# Minibinder substitutions against a putative nucleotide binding protein from Methanococcus voltae

The target is a putative nucleotide binding protein from Methanococcus voltae.

Target sequence: MQKTRKNYRREFEDYAYVLDFLPYGRCEDTRPDYKKKGLVQAFGEKNFVLMELELKDDVDIDLAEKLYIGKHNREKVSHVLKMIKYEELSRTSKLELVHVIKESIFNQENRFIDFLNTCDAISPRLHSLQILPSVGKTAMWKILEEREKKPFENFADFEKRVHKHNIVDVVAQRIEEELKETQKHYLFIKWKNNTSKK

Starting binder sequence: MSSADALGPDSPEGKALDRRFIRELFVLTAEAAEEHQRRHGSLSDERFRRYQRLRRRYKARYRRLRREGMAPEEAFARLEPQFRRALAEA

This is the structural model for those sequences.
């Protein structure tokens, strides 16, 4: 029987989404150009970890492309180089970040619908839903009322029943905020809730 | 001197320039998306996808010109104004 160790490892991602391609690496890399390998800035699908990846030779990539970065048989990525902070993102990566996050959310619709159906109060006076941008008490109560009638099936069902358009934008905006700035409560980037001492 | 052979699509120097100019397509696309967002207060998912389709189309056009023997700088210079117009009209 394997001992269960709940150790939240933020750098262990199986998939990452492309934010930018830096063909000559970072500007502080002083190696000759012919030795420099192209870098991809990306964010992880599971834990939203920002990272830099080294590509295999002669591979082609696109913005928001989902790359396998797990242990075995990587098609396009030779190395996961390091985790990075938001401030280390290129200008292009920062401009594209929220849009690539939206693409990731669309690819993981069931995960985020499950969040909307099951998220709880954080305290007696604060519900997780209220932390979402532009979701106040009125919107929160509507969401809670509708999900008790019937769990939301998908984003279209949520938007129709709650009369709140752009839920993917709202979730994406919050994830970006959690990447950019320290938060009192992390809804999506949960490993940041446990960064002290571990 | 035409540098097409020295900078051919299979040479290391040609490949390095190709990667640079393909990245410029990322940059131009991101800038168009941000400008639209600034002007109109939002960027719809459909418009974002239109920008990405355009970028992929122009990447393919760049690679085609390169396979036909055009130098990297010349290929990008030919396509950049067309791409900027296409992004503005998207």
């Amino acid at each position: 029987m394997q001992k269960t160790r709940k150790n939240y490892r933020r750098e262990f991602e199986d998939y990452a989404y492309v934010l930018d391609f830096l063909p000559y690496g970072r500007c502080e890399d002083t190696r000759p150009d012919y030795k420099k390998k192209g870098l991809v800035q990306a964010f992880g699908e599971k834990n939203f970890v920002l990272m830099e990846l080294e590509l295999k030779d002669d591979v082609d990539i696109d913005l928001a492309e989902k790359l396998y970065i797990g242990k075995h048989n990587r098609e396009k990525v030779s190395h996961v180089l390091k985790m990075i902070k938001y401030e280390e993102l290129s200008r292009t990566s920062k401009l594209e970040l929220v849009h690539v996050i939206k693409e990731s959310i669309f690819n993981q619709e069931n995960r985020f619908i499950d969040f909307l159906n099951t998220c709880d109060a954080i305290s007696p006076r604060l519900h997780s839903l209220q932390i979402l941008p532009s979701v106040g008490k009125t919107a929160m109560w509507k969401i809670l009322e509708e999900r008790e009638k019937k769990p939301f099936e998908n984003f279209a069902d949520f938007e129709k029943r709650v009369h709140k358009h752009n839920i993917v934008d709202v979730v994406a905006q919050r994830i970006e905020e959690e990447l950019k700035e320290t938060q009192k409560h992390y809804l999506f980037i949960k490993w940041k809730n446990n960064t002290s001492k571990k | 001197m035409s540098s097409a052979d020295a900078l051919g699509p299979d040479s290391p120097e040609g490949k390095a320039l190709d990667r640079r100019f393909i990245r410029e397509l990322f940059v131009l696309t991101a800038e168009a998306a941000e400008e639209h967002q600034r002007r109109h207060g939002s960027l719809s998912d459909e418009r974002f996808r239109r920008y990405q389709r355009l970028r992929r189309r122009y990447k393919a056009r760049y690679r085609r010109l390169r396979r036909e023997g055009m130098a990297p700088e010349e290929a990008f210079a030919r396509l950049e104004p067309q791409f900027r117009r296409a992004l503005a009209e998207a």

All structures and binding outcomes here are computational predictions, not experimental measurements.

## Step 1: Phe48Leu

Phe48Leu, in the binder's third helix, is predicted to destabilize the complex relative to the starting design. Phe48 rests against the target's His99, whereas the leucine variant cannot be placed reliably on the target. Leucine is still hydrophobic, but may lack the reach and flat face needed to cover a histidine ring. The starting sequence remains the working design.

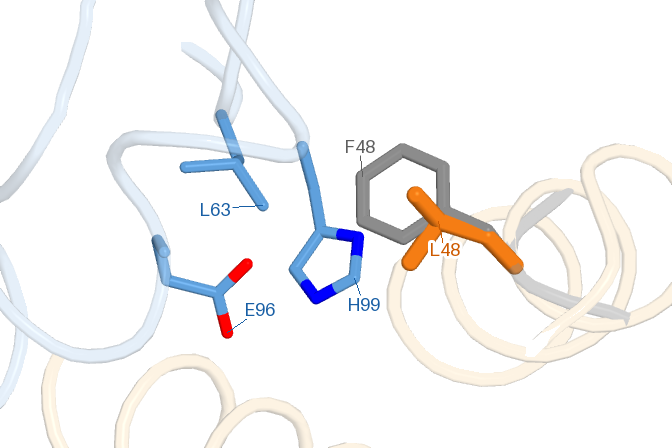
Phe48Leu overlaid on the earlier pose, with the old side chain gray, the new one orange, and target Leu63, Glu96 and His99 blue. In every panel, a dashed line is a polar contact in that particular model; the text follows the consensus of the predictions, so the two can differ.

## Step 2: Val27Leu and Gln52Val

Together, Val27Leu and Gln52Val rank worse and are dropped. Val27, in the second helix, only grazes target Thr92, while Gln52, in the third, lies against target Leu63. The variant's binding mode is uncertain. A short, branched valine may fail to reach Leu63, but either substitution could be responsible.

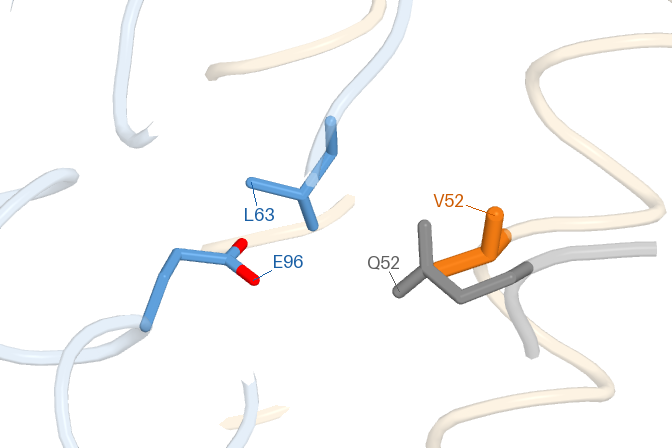
Gln52Val with target Leu63 and Glu96.

## Step 3: Val27Ile

Val27Ile comes out about level in the prediction, so the working design keeps valine. Like valine, isoleucine just brushes target Thr92. The extra carbon finds no new partner, which suggests that this position contributes little to the interface.

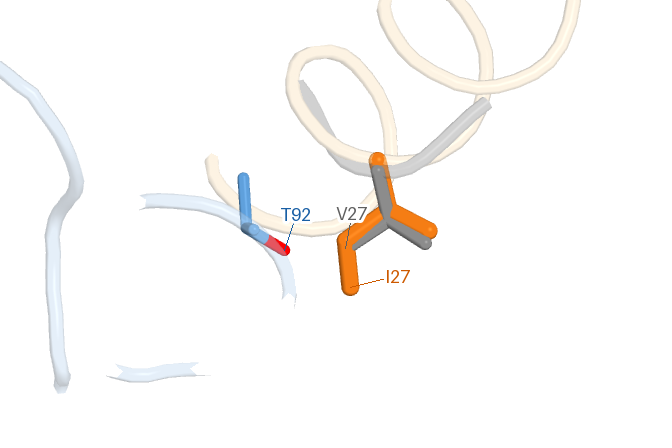
Val27Ile beside target Thr92.

## Step 4: Arg19Lys

The second-helix substitution Arg19Lys underperforms in silico and is not kept. Arg19 lies against target Phe21, and with lysine the model finds no dependable arrangement of the complex. Both residues are positive, so shape is the likelier issue: arginine's flat guanidinium group can cover an aromatic ring more broadly than lysine's amine.

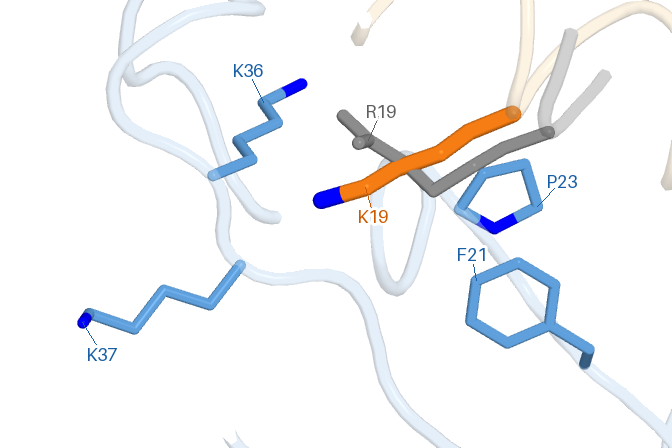
Arg19Lys with target Phe21, Pro23, Lys36 and Lys37.

## Step 5: Arg19Lys and Ala30Ser

Combining Arg19Lys with Ala30Ser also ranks worse, and both are discarded. In the working design, Arg19 meets target Phe21, and Ala30 sits against target Leu95 and Glu96, hydrogen bonding to the latter through its backbone. The variant's placement is unreliable. Serine does not rescue Arg19Lys, and its own effect is unknown.

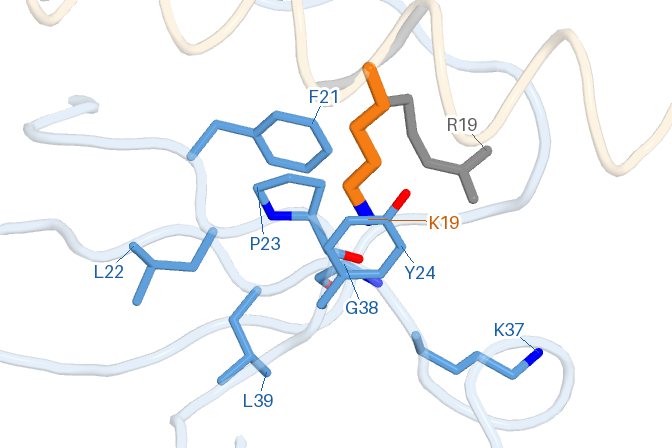
Arg19Lys overlaid on the earlier pose, with nearby target residues including Phe21, Pro23 and Tyr24.

## Step 6: Lys15Glu

With Lys15Glu, the design comes out behind in the prediction. Lys15, in the second helix, forms a salt bridge with Asp58 in a target loop. The variant has no well-defined binding mode, plausibly because reversing the charge turns that attraction into repulsion. Lysine stays.

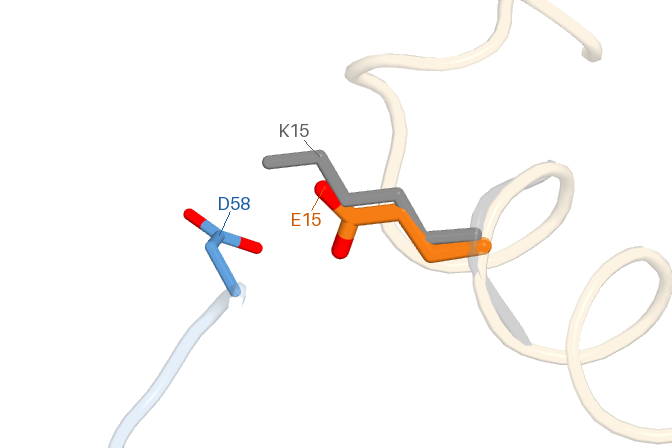
Lys15Glu overlaid on the earlier pose, beside target Asp58.

## Step 7: Arg23Gln and Asp45Glu

Arg23Gln with Asp45Glu ranks about the same as the working design and is not adopted. In the second helix, Gln23 keeps arginine's contacts with target Phe21 and Pro23, including the hydrogen bond to the Phe21 backbone, but loses the salt bridge to target Asp20.

In the third helix, Asp45 touches target Phe106 and sits near the like-charged Asp169. The longer Glu45 instead hydrogen bonds to target His99 and pairs with Lys102, though it approaches the acidic Glu103. Binder Lys59 also loses its salt bridge to target Asp62. Gains and losses may simply cancel.

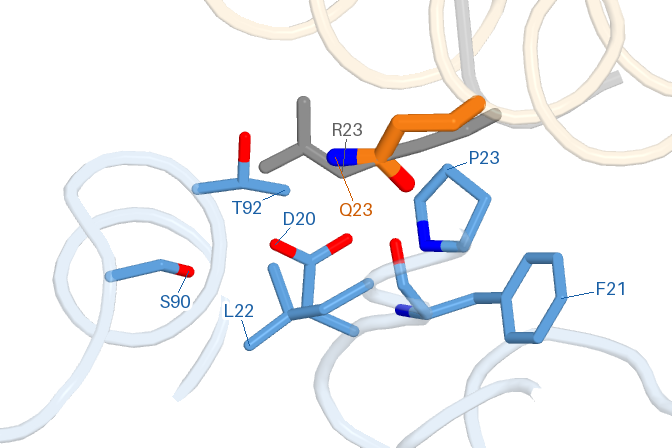
Arg23Gln with nearby target residues including Asp20, Phe21 and Pro23.

## Step 8: Arg19Leu and Leu43Met

Arg19Leu and Leu43Met together are predicted to destabilize the complex severely, and neither is retained. They alter Arg19, which lies on target Phe21, and Leu43, a loop residue touching target His99. No trustworthy pose emerges. The result fits a preference for arginine at position 19, although methionine may share the blame.

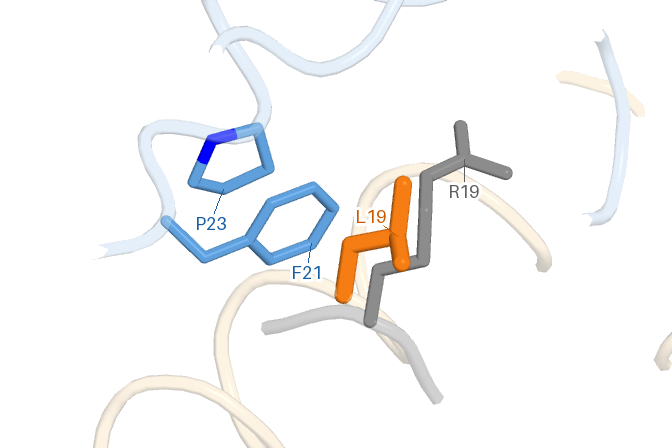
Arg19Leu with target Phe21 and Pro23.

## Step 9: Lys15His and Arg20Tyr

The second-helix pair Lys15His and Arg20Tyr underperforms in silico and is set aside. Beforehand, Lys15 pairs with target Asp58 and Arg20 leans on target Tyr24; afterward, the binder's position is uncertain. Histidine is shorter than lysine and mostly neutral, so it probably cannot maintain the salt bridge. The tyrosine's effect cannot be separated out.

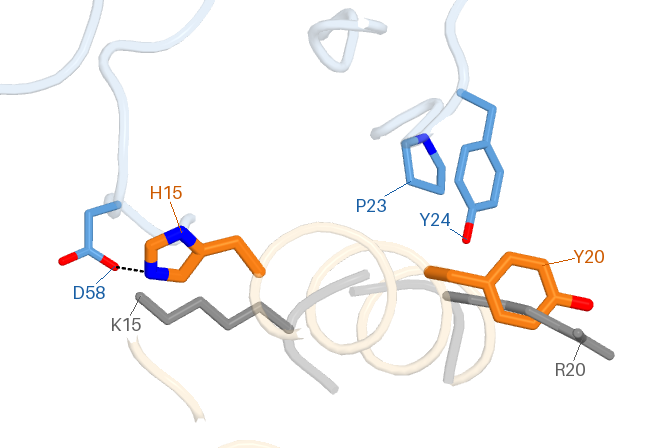
Arg20Tyr and Lys15His with target Pro23, Tyr24 and Asp58.

## Step 10: Phe26Asp and Glu31Asp

Phe26Asp and Glu31Asp, both in the second helix, are predicted to stabilize the complex, and the variant becomes the working design. Phe26 touches target Asp62 and Leu63, while Asp26 keeps only the Leu63 contact and sits near the like-charged Asp20. Asp31 preserves glutamate's salt bridge to target Arg91.

Elsewhere, binder Ala33 and Phe48 gain contact with target Leu95, and binder Glu34 with target Arg91. Binder Ala30 stops resting against target Leu95 and Glu96, and binder Arg23 against target Phe21. The local chemistry of Asp26 does not explain the gain. A shift in how the binder sits may contribute, but neither substitution can be credited alone.

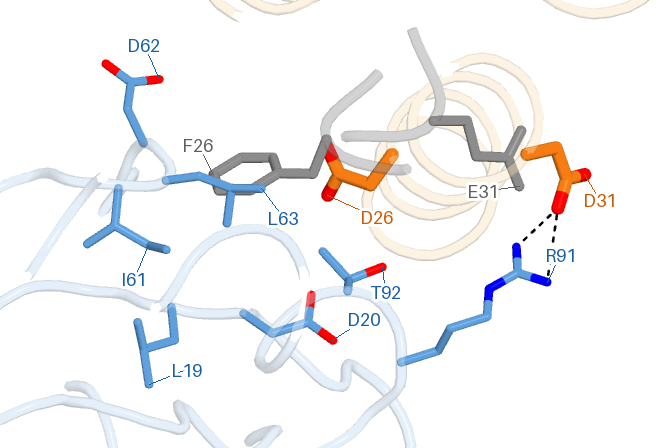
Phe26Asp and Glu31Asp with nearby target residues including Asp20, Asp62, Leu63 and Arg91.

## Step 11: Asp45Glu and Phe48His

Asp45Glu with Phe48His ranks far worse, leaving the working design unchanged. In that design, Asp45 pairs with target Lys102 despite the nearby Asp169, and Phe48 covers Leu95, Glu96 and His99 on a target helix. The variant cannot be positioned with confidence. Since Glu45 is tolerated alongside Gln23 in step 7, the smaller, more polar histidine ring is the likelier cause.

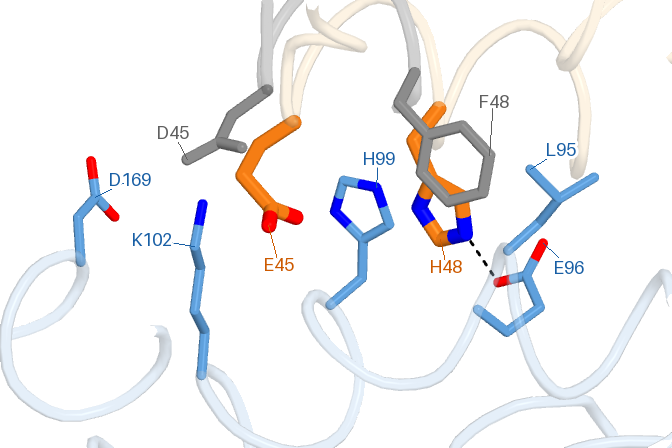
Asp45Glu and Phe48His with target Leu95, Glu96, His99, Lys102 and Asp169.

## Step 12: Phe48Asn and Arg55Asp

The prediction puts Phe48Asn with Arg55Asp far behind, and the pair is dropped. It removes the ring covering target Leu95, Glu96 and His99, along with a third-helix arginine that touches target Leu63 and pairs with Glu96. No reliable binding mode remains. Asparagine offers little nonpolar surface and aspartate would face an acidic region, so both could hurt.

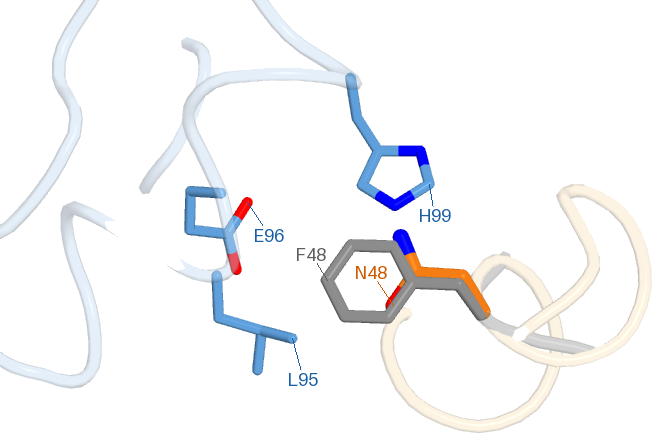
Phe48Asn overlaid on the earlier pose, with target Leu95, Glu96 and His99.

## Step 13: Arg23Tyr and Phe48Met

Arg23Tyr plus Phe48Met is predicted to destabilize the complex and is not carried forward. Tyr23 lies against target Phe21, Pro23 and Tyr24, but gives up arginine's salt bridge to Asp20 and hydrogen bond to the Phe21 backbone. Met48 only skims target Glu96, leaving Leu95 and His99. Binder Arg56 also loses a salt bridge to target Asp62. The added aromatic contact apparently does not offset these losses.

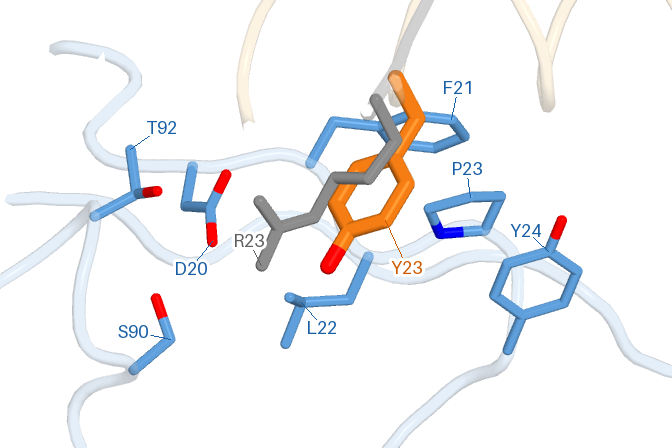
Arg23Tyr with nearby target residues including Asp20, Phe21, Pro23 and Tyr24.

## Step 14: Asp31Trp

On its own, Asp31Trp underperforms by a wide margin in silico, so aspartate stays. Asp31 forms a salt bridge with target Arg91, and the tryptophan variant yields no credible pose. Glutamate and aspartate both make this bridge, suggesting that the site needs a negative charge, has little room for a bulky ring, or both.

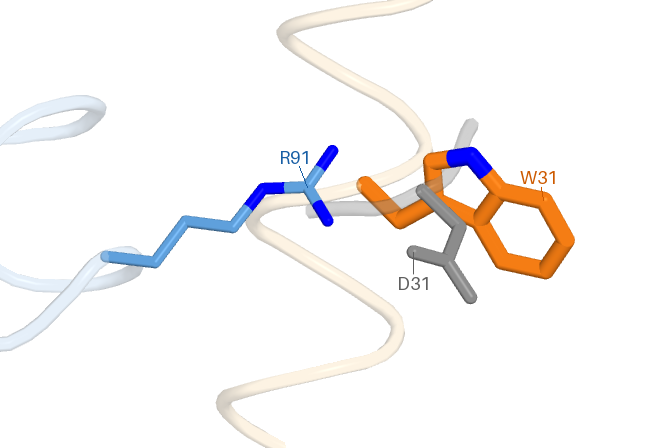
Asp31Trp beside target Arg91.

## Step 15: Arg23Lys

Arg23Lys comes out far ahead in the prediction and enters the working design. Lysine reproduces arginine's salt bridge to target Asp20, hydrogen bond to the Phe21 backbone and contact with Pro23, while binder Glu34 loses a contact with target Arg91. These contacts do not account for so large a gain, though the compact amine may fit more easily between Asp20 and the backbone.

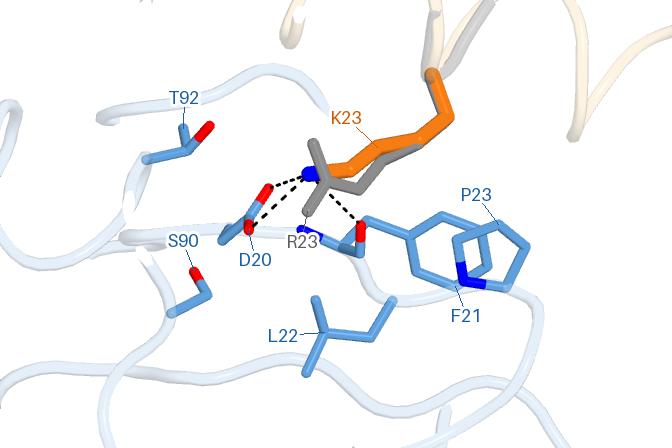
Arg23Lys with nearby target residues including Asp20, Phe21 and Pro23.

## Step 16: Phe48Leu and Arg55Ala

Phe48Leu with Arg55Ala ranks far worse than the new working design, and both are discarded. Phe48 spans target Leu95, Glu96 and His99, and Arg55 reaches target Leu63 and Glu96. With the smaller side chains, the pose is uncertain. Leucine is already unfavorable alone in step 1, and alanine's inability to form a salt bridge may add to the cost.

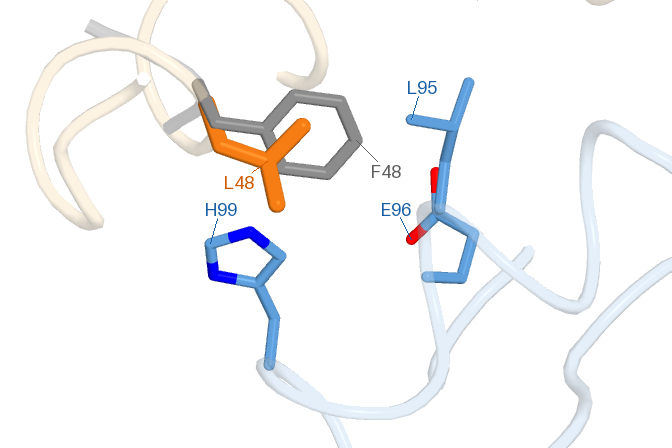
Phe48Leu overlaid on the earlier pose, with target Leu95, Glu96 and His99.

## Step 17: Asp26Trp and Phe48Tyr

Asp26Trp and Phe48Tyr together outperform the working design in silico and are kept. Trp26 removes the like-charge pairing with target Asp20 and spreads across Val18, Asp20, Ile61, Asp62 and Leu63. Tyr48 gives up target Leu95, but stays against Glu96 and His99 and adds a hydrogen bond to Glu96.

Binder Arg55 switches its salt bridge from target Glu96 to Asp62, and binder Lys59 and Arg63 gain bridges to target Asp60. Binder Gln52 loses its hydrogen bond to target Glu96, and binder Ala33 its contact with target Leu95. Broader burial and added polar contacts plausibly explain the gain, but neither substitution is tested alone.

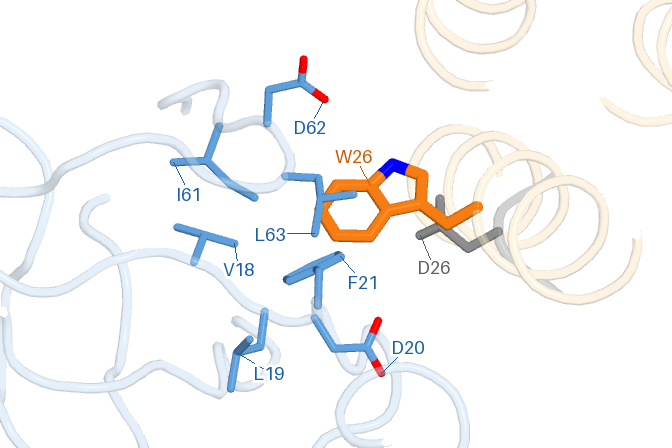
Asp26Trp with nearby target residues including Val18, Asp20, Ile61, Asp62 and Leu63.

## The resulting design

The design from step 17 is the best overall. It carries Arg23Lys, Phe26Trp, Glu31Asp and Phe48Tyr, ranks far better than the start, and has a confidently predicted interface.

Final binder sequence: MSSADALGPDSPEGKALDRRFIKELWVLTADAAEEHQRRHGSLSDERYRRYQRLRRRYKARYRRLRREGMAPEEAFARLEPQFRRALAEA

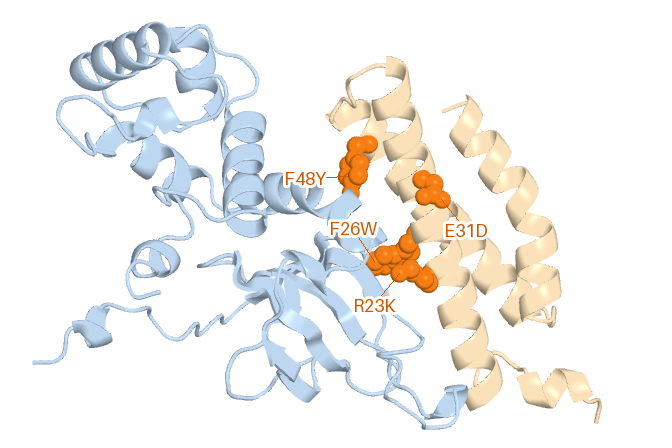
The final complex, with the target pale blue, the binder pale orange, and side chains that differ from the start as orange spheres.

## What this target wants from a binder

On the binder's second helix, the predictions favor positive residues with particular shapes: Lys15 opposite target Asp58, Arg19 against target Phe21, and Lys23 linking target Asp20 to the Phe21 backbone. Swapping arginine for lysine helps at position 23 but hurts at 19. Arg20 also engages target Tyr24 and Asp33. Position 31 favors an acid facing target Arg91, which binder Glu34 also reaches. Tryptophan at position 26 covers the patch around target Val18, Ile61 and Leu63, although the gain in step 10 shows that a ring is not essential there.

On the third helix, the predictions favor phenylalanine or tyrosine at position 48, against target Glu96 and His99. Binder Asp45 pairs with target Lys102, while binder Arg55, Arg56, Lys59 and Arg63 complement the acidic target loop bearing Asp60 and Asp62.

The predictions argue against an acid at position 15, tryptophan at 31, and smaller or nonaromatic side chains at 48. Removing the positive charge at 55 also looks risky, though it is only tested together with substitutions at 48.